# Swapping antibody residues against phosphoglycerate mutase

The surface this antibody covers on *Ramlibacter* phosphoglycerate mutase is a patchwork of helices, loops and short pieces of strand, where charged side chains lie among hydrophobic ones. Every structure here is predicted, and each verdict on binding comes from a computed assessment of the interface, not from measurement.

Target sequence: MTRLLLLRHAAHDLAGRALAGRLPGLGLNALGRQQAQALVEPLLRQSVQVVCASPQQRARETALPLANRLGVEVAVAPEFDEIDFGEWTGQEFGQVRDRHPGLWDGWVHRRSQATPPGGEPFARVAERVQAGVQRLAREHPDEVVLVASHADVIKATLATHLGLSLDRLEGFEIACGSLSVLEVGAQGSQVKLVNGVYF

Starting antibody Fv: VH: EVQLQQSGPVLVKPGASVKISCKASGYQQKHSDSHWVRQSNGKSLEWIGRIDIHRGIPSYKHNFKDKASLTVDKSSSTAYMELHSLTSEDSAVYYCARLQIRYWGQGTTLTVSS VL: QAVVTQESALTTSPGETVTLTCRSSTGGAANSPLGNWVQEKPDHLFTGLIAGISDRFPGVPARFSGSLIGDKAALTITGAQTEDEAIYFCALDSLITTVFGGGTKLTVL

Predicted structure:
């Protein structure tokens, strides 16, 4: 049984305003760095043994204080990278909705069929995160693995293991610095926590 | 106590290859990268590359990708750097470092005699 | 390719506070890379001090602190001691590579 701790990166300046995507050099803001430090003691109580993060700077920064305390590296897990938003990268939600109302409607309500222009189909995100879960379970049997990642990536991961349609992701929230827990074993998987902020 | 023990000093002729070892003890190796760095003439440090101990997958600074080859032996907790086609400009002290470059080996002096 | 710039030398006295800085050519406040600080003492004795801008490694004296000042990573020594005389390197990490600064020679007189 592998226990995956899915952690959404801490605060940055675009959170809640814009599609940060894979913008280079976007790290945590001052609040986010404080959040990352405050996560160390709660995460230590989860008995984390392996620390992974999305390639994005903000995810690696969120995981680093714990990794430093544990004396381990932050391993990069490309399967849990943020979606490539293509032409939507860096744009505010309202700008995308106003300029591409049909595509935005599909993004909100039919995510399983949505592709940001020049970007990554969301179905590919769902496919790669499932491969990542399988890889981490194979590589880390009976271990507790932290994965710092992004809201929509965590949602895609959880939806698969809950049997939730990818078209229903707007039905729940994954907040910055929240913890969701997935256990994976030979007999199946179980979601143990969604969007925990007091864990 | 974490310790990184490197192989001893090496004197070679131009054109040779050498293999430098770095054995870690005092902690679990499974979740750490081994970094390799050189220091020429007591000056700035040059990062050469790193190798993921768990997967054995190396990454190199662009100008070292044809100069260095990184490998790992997980069972002995030993990382290796092989340096190819040596010239006198490769004479330096070579270091391994681990755990976010917290711990460093003692260095391996490489002298390439003309 | 990123270039990492540090002061070449600084002088301080025992008991004083000194700050070393580190800037990437690709950096701005919003684009600050992950930064590490490494101390080199005489006879090539290298030790990491700080990871990830501000995280002091266990066992590093509390007088060492890391921070972000504008677009620069900073290492502050509060109440410098004669044993702190050393060369200090910052290392700024990208996804693919790590880039070291030129090192700051700190003299404590």
């Amino acid at each position: 049984m592998t226990r995956l701790l899915l952690l959404r990166h801490a605060a940055h300046d675009l959170a809640g305003r814009a599609l940060a995507g894979r913008l280079p050099g976007l790290g945590l803001n001052a609040l986010g760095r404080q959040q990352a430090q405050a996560l160390v003691e709660p995460l230590l109580r989860q008995s984390v043994q392996v620390v992974c993060a999305s390639p994005q700077q903000r995810a690696r920064e969120t995981a680093l204080p714990l990794a430093n305390r544990l004396g381990v590296e932050v391993a990069v897990a490309p399967e849990f990278d943020e979606i490539d938003f293509g032409e939507w990268t860096g744009q505010e939600f309202g700008q995308v909705r106003d300029r591409h109302p049909g595509l935005w409607d599909g993004w909100v309500h039919r995510r399983s069929q949505a592709t940001p222009p020049g970007g990554e189909p969301f179905a590919r995100v769902a496919e790669r995160v499932q491969a990542g879960v399988q890889r981490l379970a194979r590589e880390h049997p009976d271990e507790v693995v932290l994965v710092a990642s992004h809201a929509d990536v965590i949602k895609a991961t959880l939806a698969t293991h809950l049997g939730l349609s990818l078209d229903r992701l707007e039905g729940f929230e994954i907040a910055c610095g929240s913890l969701s827990v997935l256990e994976v074993g030979a007999q199946g998987s179980q979601v143990k926590l969604v969007n925990g902020v007091y864990f | 106590e974490v310790q990184l023990q490197q192989s001893g000093p090496v004197l070679v002729k131009p054109g040779a290859s050498v293999k430098i070892s770095c054995k870690a003890s005092g902690y679990q190796q499974k979740h750490s990268d081994s970094h390799w760095v050189r220091q020429s003439n007591g000056k700035s440090l040059e990062w050469i590359g790193r190798i993921d101990i768990h997967r054995g997958i190396p990454s190199y600074k662009h100008n070292f990708k044809d100069k260095a080859s990184l490998t790992v032996d997980k069972s002995s907790s030993t990382a290796y750097m092989e340096l190819h086609s040596l010239t006198s400009e490769d004479s330096a002290v070579y270091y391994c470092a681990r755990l976010q470059i917290r711990y460093w080996g003692q260095g391996t002096t490489l002298t390439v005699s003309s | 390719q990123a270039v990492v710039t540090q002061e070449s030398a600084l002088t301080t006295s025992p008991g004083e506070t000194v700050t070393l800085t580190c800037r990437s050519s690709t950096g701005g406040a919003a684009n600050s890379p992950l930064g590490n600080w490494v101390q080199e003492k005489p006879d090539h004795l290298f030790t990491g001090l700080i990871a990830g801008i501000s995280d002091r490694f266990p066992g590093v004296p509390a007088r060492f602190s890391g921070s972000l000042i504008g677009d620069k990573a900073a290492l502050t020594i509060t109440g410098a001691q004669t044993e702190d005389e050393a060369i200090y390197f910052c290392a700024l990490d990208s996804l693919i590579t790590t880039v070291f600064g030129g090192g700051t020679k700190l003299t404590v007189l």

Residues are numbered sequentially along each chain, not by an antibody scheme. Each step is compared with the reference, the best design so far. The first reference is the starting Fv, which has no reliable predicted pose, so its residues have no dependable contacts.

## Step 1: light-chain Asn31→Leu and Phe57→Ser

These swaps in CDR-L1 and CDR-L2 add one hydrophobic side chain and remove another. Predicted binding is reduced. The Fv still lacks a convincing pose, so contacts cannot say why.

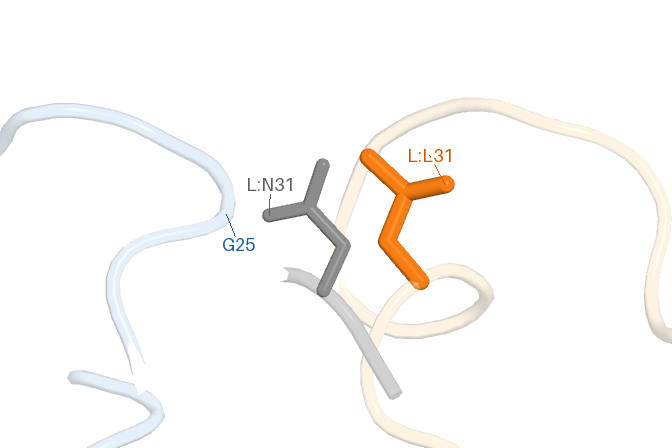
Light-chain Asn31→Leu near target Gly25, with the old side chain gray, the new one orange and the target blue. Here and below, any dashes link polar atoms that lie close in one sampled model; a bond that most other predictions lack is treated as absent in the text.

## Step 2: heavy-chain Arg55→Asn and Leu99→Met, light-chain Phe57→Ala

A positive charge leaves CDR-H2, CDR-H3 gains a more flexible side chain, and CDR-L2 loses a ring. Again predicted binding is reduced, and no trustworthy pose emerges.

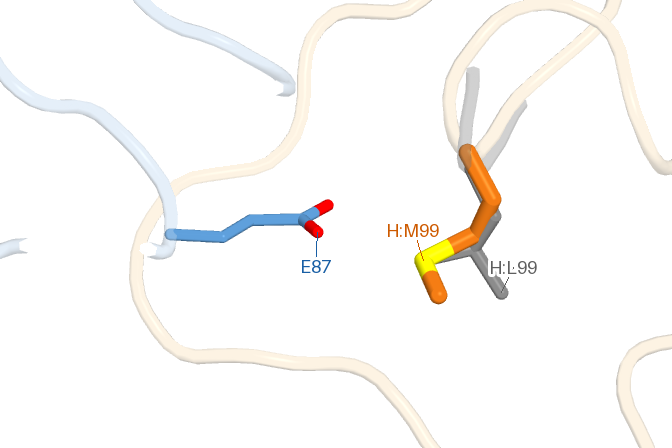
Heavy-chain Leu99→Met near target Glu87.

## Step 3: heavy-chain His31→Tyr and Asp33→Phe

Two polar CDR-H1 residues give way to large aromatics. This leaves predicted binding essentially unchanged. The rings alone do not settle the Fv on the target, and neither is kept.

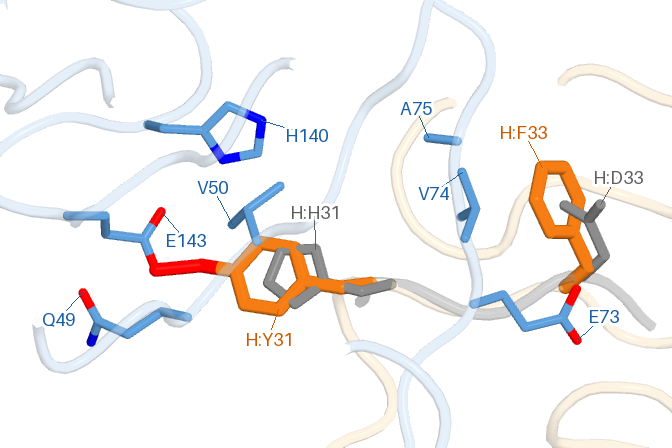
Heavy-chain His31→Tyr and Asp33→Phe with target Val50, Glu73, His140 and Glu143.

## Step 4: light-chain Asp55→Glu and Phe57→Leu

In CDR-L2, an acid is lengthened and a ring becomes aliphatic. The pair reduces predicted binding, with the placement still uncertain.

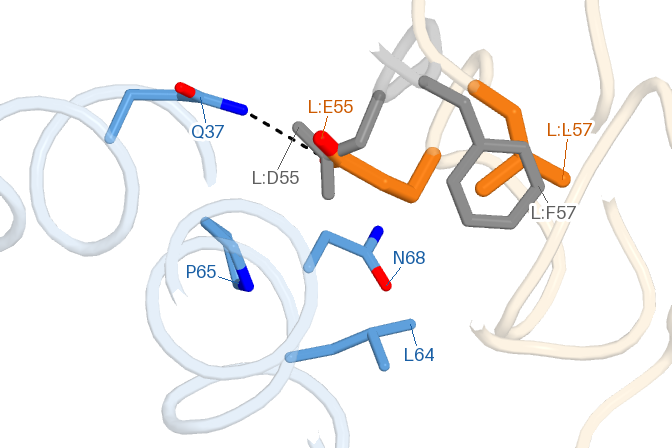
Light-chain Asp55→Glu and Phe57→Leu with target Gln37, Leu64, Pro65 and Asn68.

## Step 5: heavy-chain His31→Leu and Arg55→His, light-chain Asp55→Ala

Together these remove two charges and make CDR-H1 more hydrophobic. Predicted binding is reduced, with no dependable pose to explain it. The starting Fv remains the reference.

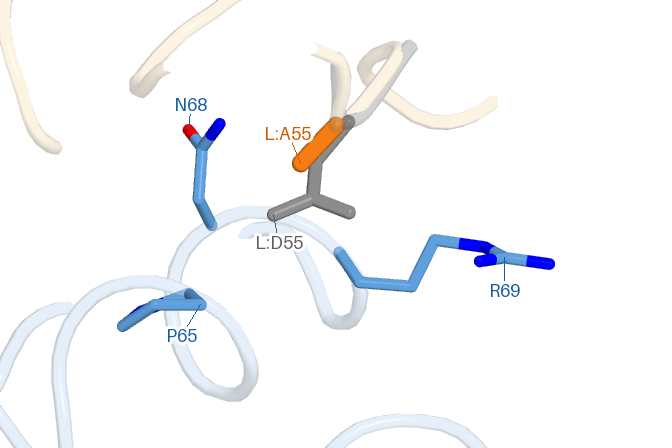
Light-chain Asp55→Ala near target Pro65, Asn68 and Arg69.

## Step 6: heavy-chain Asp33→Tyr and Gln100→Thr

A CDR-H1 acid becomes aromatic, and a CDR-H3 amide becomes a short hydroxyl side chain. Predicted binding is greatly improved, and this design becomes the reference.

A confident pose appears, with both new residues meeting target Glu73. Tyr33 packs against it, and each makes a hydrogen bond to it involving backbone. Removing an acid beside a glutamate plausibly helps, but Phe33 also did that in step 3 without a gain. The tyrosine hydroxyl, the threonine or their combination may be the difference.

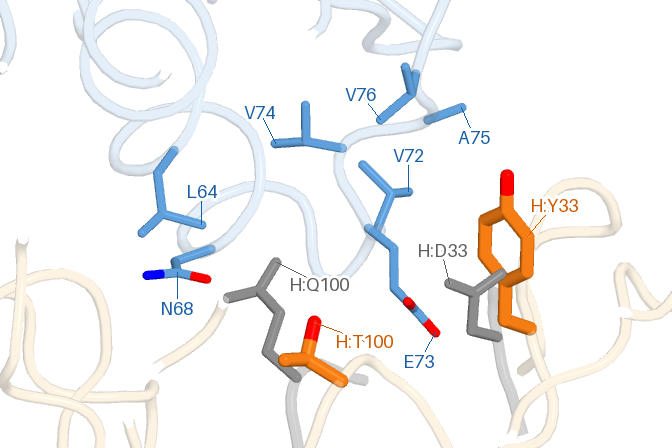
Heavy-chain Asp33→Tyr and Gln100→Thr with target Val72, Glu73 and Val74.

## Step 7: heavy-chain His31→Tyr and Ile101→Leu, light-chain Asp55→Tyr

Heavy-chain His31 rests on target Val50 and His140, hydrogen-bonding to the latter, while Ile101 has no steady partner. Light-chain Asp55 bonds to target Gln37 and Asn68 and lies against Pro65. With the swaps, predicted binding is improved, and all three carry forward.

Heavy-chain Tyr31 spreads across target Val50, Val72, His140 and Glu143, bonds to Glu143 and pairs backbone to backbone with Glu73. Leu101 stays out of contact. Light-chain Tyr55 packs on target Pro65 and Asn68. Elsewhere, heavy-chain Arg102 gains a hydrogen bond to target Asn68, while heavy-chain Gln29 and His35 lose contacts. Broader aromatic packing probably outweighs the losses. Tyr31 brought no gain in step 3, so any benefit may depend on its neighbours.

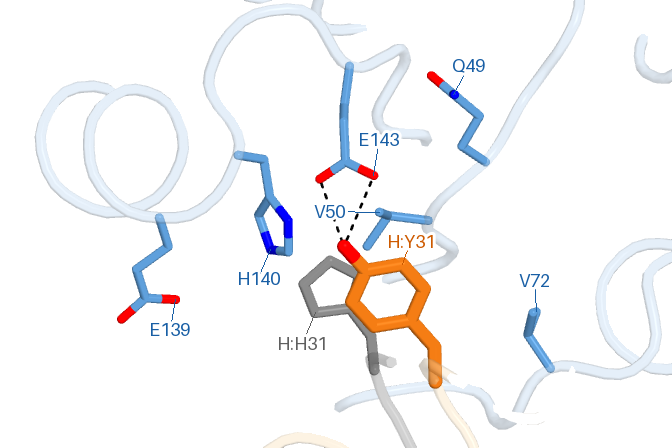
Heavy-chain His31→Tyr with target Val50, Val72, His140 and Glu143.

## Step 8: heavy-chain Tyr27→Ile, light-chain Gly52→Pro and Leu95→Asp

Heavy-chain Tyr27 grazes target Gly71. Light-chain Gly52 brushes target Glu61 and Leu64, and Leu95 in CDR-L3 packs against target Pro55 and Arg60. Predicted binding is sharply reduced, and the confident pose is lost. Proline may distort CDR-L2, or aspartate may put a charge where nonpolar packing is needed.

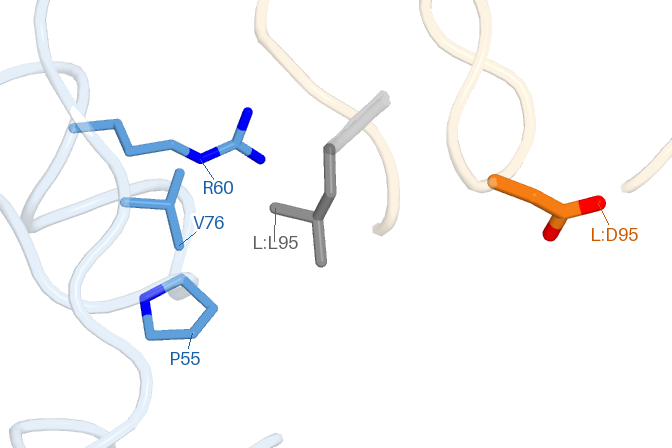
Light-chain Leu95→Asp with target Pro55, Arg60 and Val76.

## Step 9: heavy-chain Tyr33→Gly, light-chain Asn31→Arg and Tyr55→Leu

Heavy-chain Tyr33 covers target Glu73. Light-chain Asn31 skims target Pro24, and Tyr55 sits on target Pro65 and Asn68. The swaps reduce predicted binding and are dropped.

Heavy-chain Gly33 hardly reaches target Glu73. Light-chain Arg31 grazes target Gln57, and Leu55 keeps the tyrosine's partners while adding target Leu64. Heavy-chain Arg50 gains a salt bridge to target Glu73, but heavy-chain Arg55 loses one to target Glu139, and heavy-chain Tyr31 and Arg102 each lose a contact. The missing ring over Glu73 is a likely contributor.

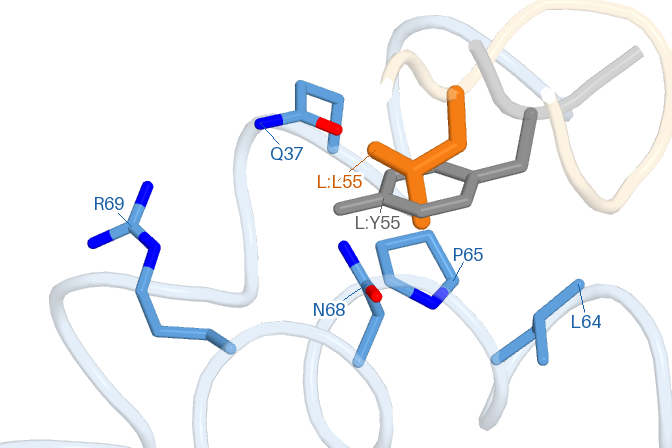
Light-chain Tyr55→Leu with target Leu64, Pro65 and Asn68.

## Step 10: heavy-chain Arg102→Met, light-chain Pro33→Ala

Heavy-chain Arg102 hydrogen-bonds to target Asn68, and light-chain Pro33 makes no lasting contact. Predicted binding is improved, giving a new reference.

Met102 only brushes target Asn68, and Ala33 just reaches target Arg60. The gains lie nearby: light-chain Tyr55 now bonds to target Asn68 and packs on Leu64, and heavy-chain Thr100 adds a bond to target Glu73, though light-chain Leu34 leaves target Glu61. The swaps may work indirectly, by letting neighbours settle.

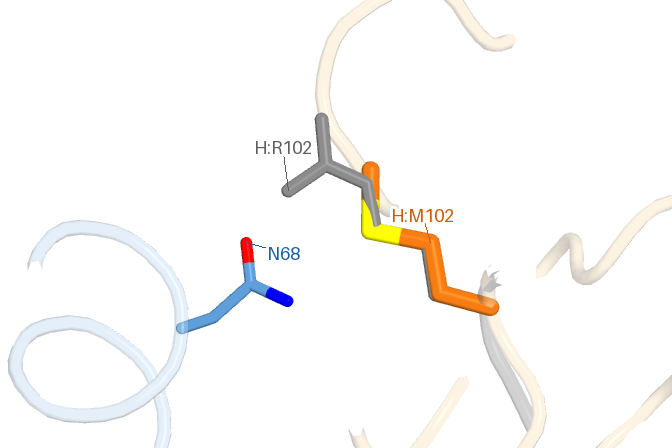
Heavy-chain Arg102→Met beside target Asn68.

## Step 11: heavy-chain Arg55→Tyr, light-chain Ala29→Leu and Leu34→Pro

In this reference, only light-chain Leu34 of the three has steady contacts, with target Gln57 and Arg60. The result is a large reduction in predicted binding, with no reliable pose. Proline could both remove that packing and bend CDR-L1, although the other swaps may share responsibility.

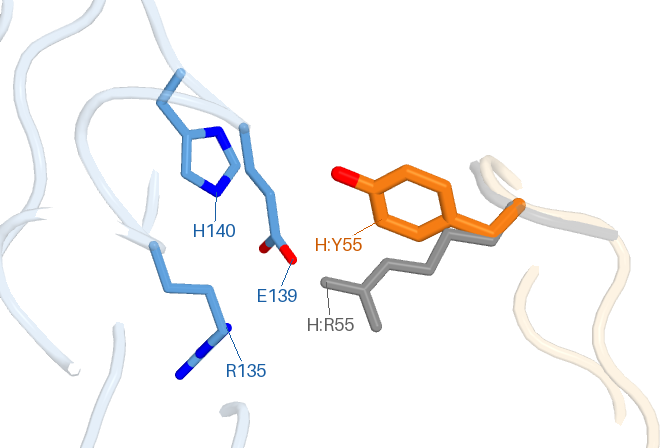
Heavy-chain Arg55→Tyr with target Arg135, Glu139 and His140.

## Step 12: heavy-chain Tyr31→Leu and His35→Arg, light-chain Asn31→His

Heavy-chain Tyr31 holds its broad patch between target Val50 and Glu143, and His35 lightly touches target Glu73. Light-chain Asn31 rests on target Pro24. Predicted binding is heavily reduced, and the placement becomes uncertain. Leucine cannot supply tyrosine's side-chain hydrogen bond, and a long arginine may crowd the Glu73 site.

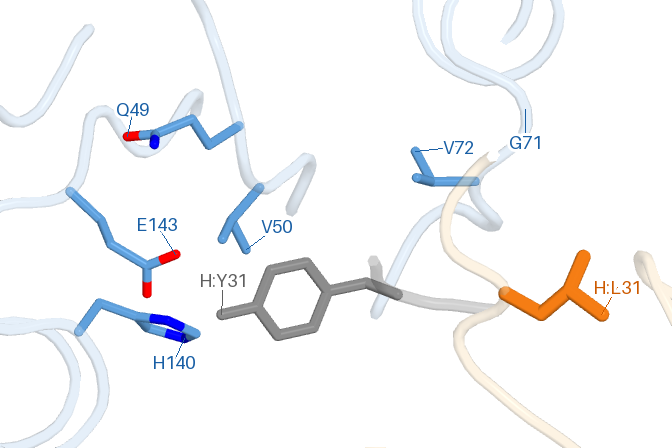
Heavy-chain Tyr31→Leu with target Val50, Val72, His140 and Glu143.

## Step 13: heavy-chain Tyr27→Leu and Tyr33→Arg, light-chain Ser54→Asn

Heavy-chain Tyr27 and Tyr33 lie against target Gly71 and Glu73 respectively, while light-chain Ser54 skims target Arg33 and Glu61. These swaps greatly reduce predicted binding and leave no confident pose. Arginine looks like a natural partner for a glutamate, but the flat packing of the two rings may matter more.

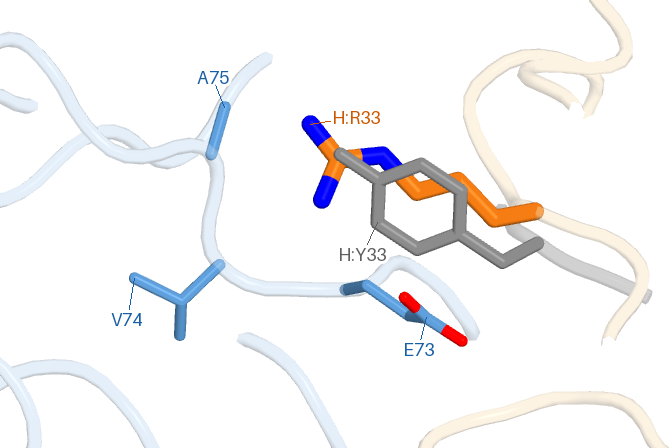
Heavy-chain Tyr33→Arg with target Glu73, Val74 and Ala75.

## Step 14: heavy-chain His54→Phe, light-chain Ser32→Asn and Ile53→Thr

Heavy-chain His54 has no stable partner. Light-chain Ser32 makes a hydrogen bond involving backbone to target Arg60, and Ile53 grazes target Gln57 and Glu61. Here predicted binding is improved, and the swaps join the reference.

Phe54 packs on target His140, Asn32 preserves the Arg60 bond, and Thr53 only brushes Glu61. The added ring contact is the most visible explanation, though no variant tests it alone.

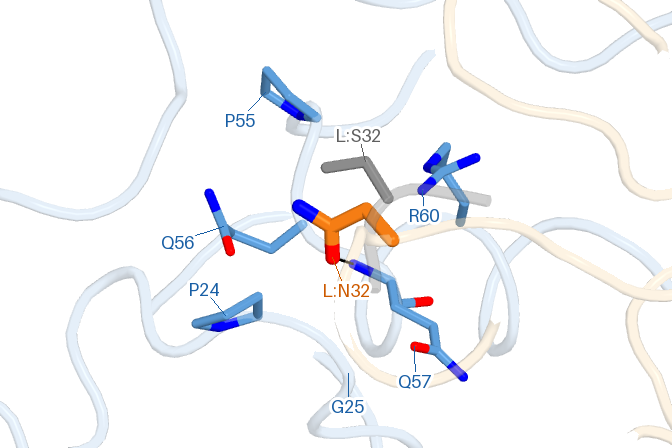
Light-chain Ser32→Asn with target Pro24, Gly25, Gln57 and Arg60.

## Step 15: heavy-chain Ile57→Lys, light-chain Thr97→Tyr

Neither old residue, in CDR-H2 or CDR-L3, holds on to the target. Predicted binding is about unchanged, so the reference stands. The replacements make no steady contact either, which probably explains the indifference. Heavy-chain Phe54 gains packing on target Glu139, while heavy-chain Gln29 slips off target Gly71 and Val72.

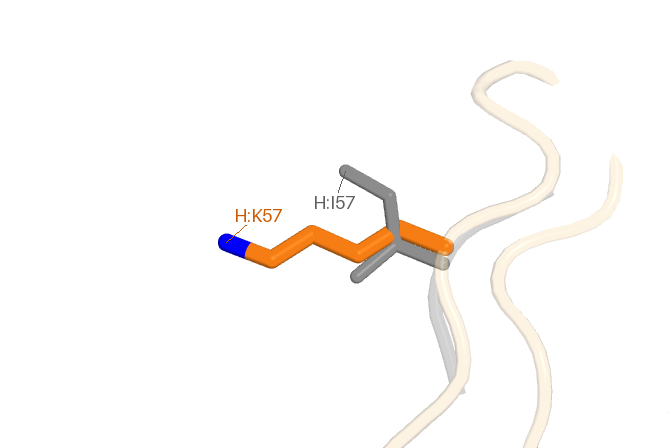
Heavy-chain Ile57→Lys, with no target residue close enough to draw.

## The resulting design

The best design comes from step 14 and carries the swaps of steps 6, 7, 10 and 14. Its modelled interface is confident, and predicted binding is greatly improved over the start.

Final Fv: VH: EVQLQQSGPVLVKPGASVKISCKASGYQQKYSYSHWVRQSNGKSLEWIGRIDIFRGIPSYKHNFKDKASLTVDKSSSTAYMELHSLTSEDSAVYYCARLTLMYWGQGTTLTVSS VL: QAVVTQESALTTSPGETVTLTCRSSTGGAANNALGNWVQEKPDHLFTGLIAGTSYRFPGVPARFSGSLIGDKAALTITGAQTEDEAIYFCALDSLITTVFGGGTKLTVL

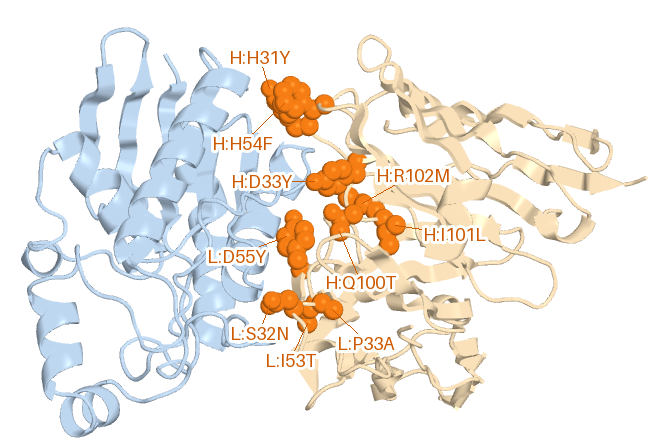
The final complex, with the target pale blue, the antibody pale orange and side chains that differ from the start as orange spheres.

## What the predictions favor

The centre of the site is target Gly71 to Glu73. The predictions favor aromatic packing and neutral hydrogen bonding there, from heavy-chain Tyr27, Tyr33 and Thr100, supported by Gln29 and Leu99. Beside it, the patch around target Val50, His140 and Glu143 suits a tyrosine at heavy-chain 31, with Phe54 against His140. Heavy-chain Arg55 forms a salt bridge with target Glu139, though it also sits near the like charge of target Arg135.

On the light chain, Tyr55 and Phe57 offer rings to the target helix around Asn68, and Leu34 and Leu95 provide nonpolar packing around target Arg60.

The predictions disfavor designs that strip the heavy-chain CDR-H1 tyrosines, put arginine at heavy-chain 33 or 35, introduce proline at light-chain 34 or 52, or charge light-chain 95. Because these swaps all came in groups, each warning is an inference.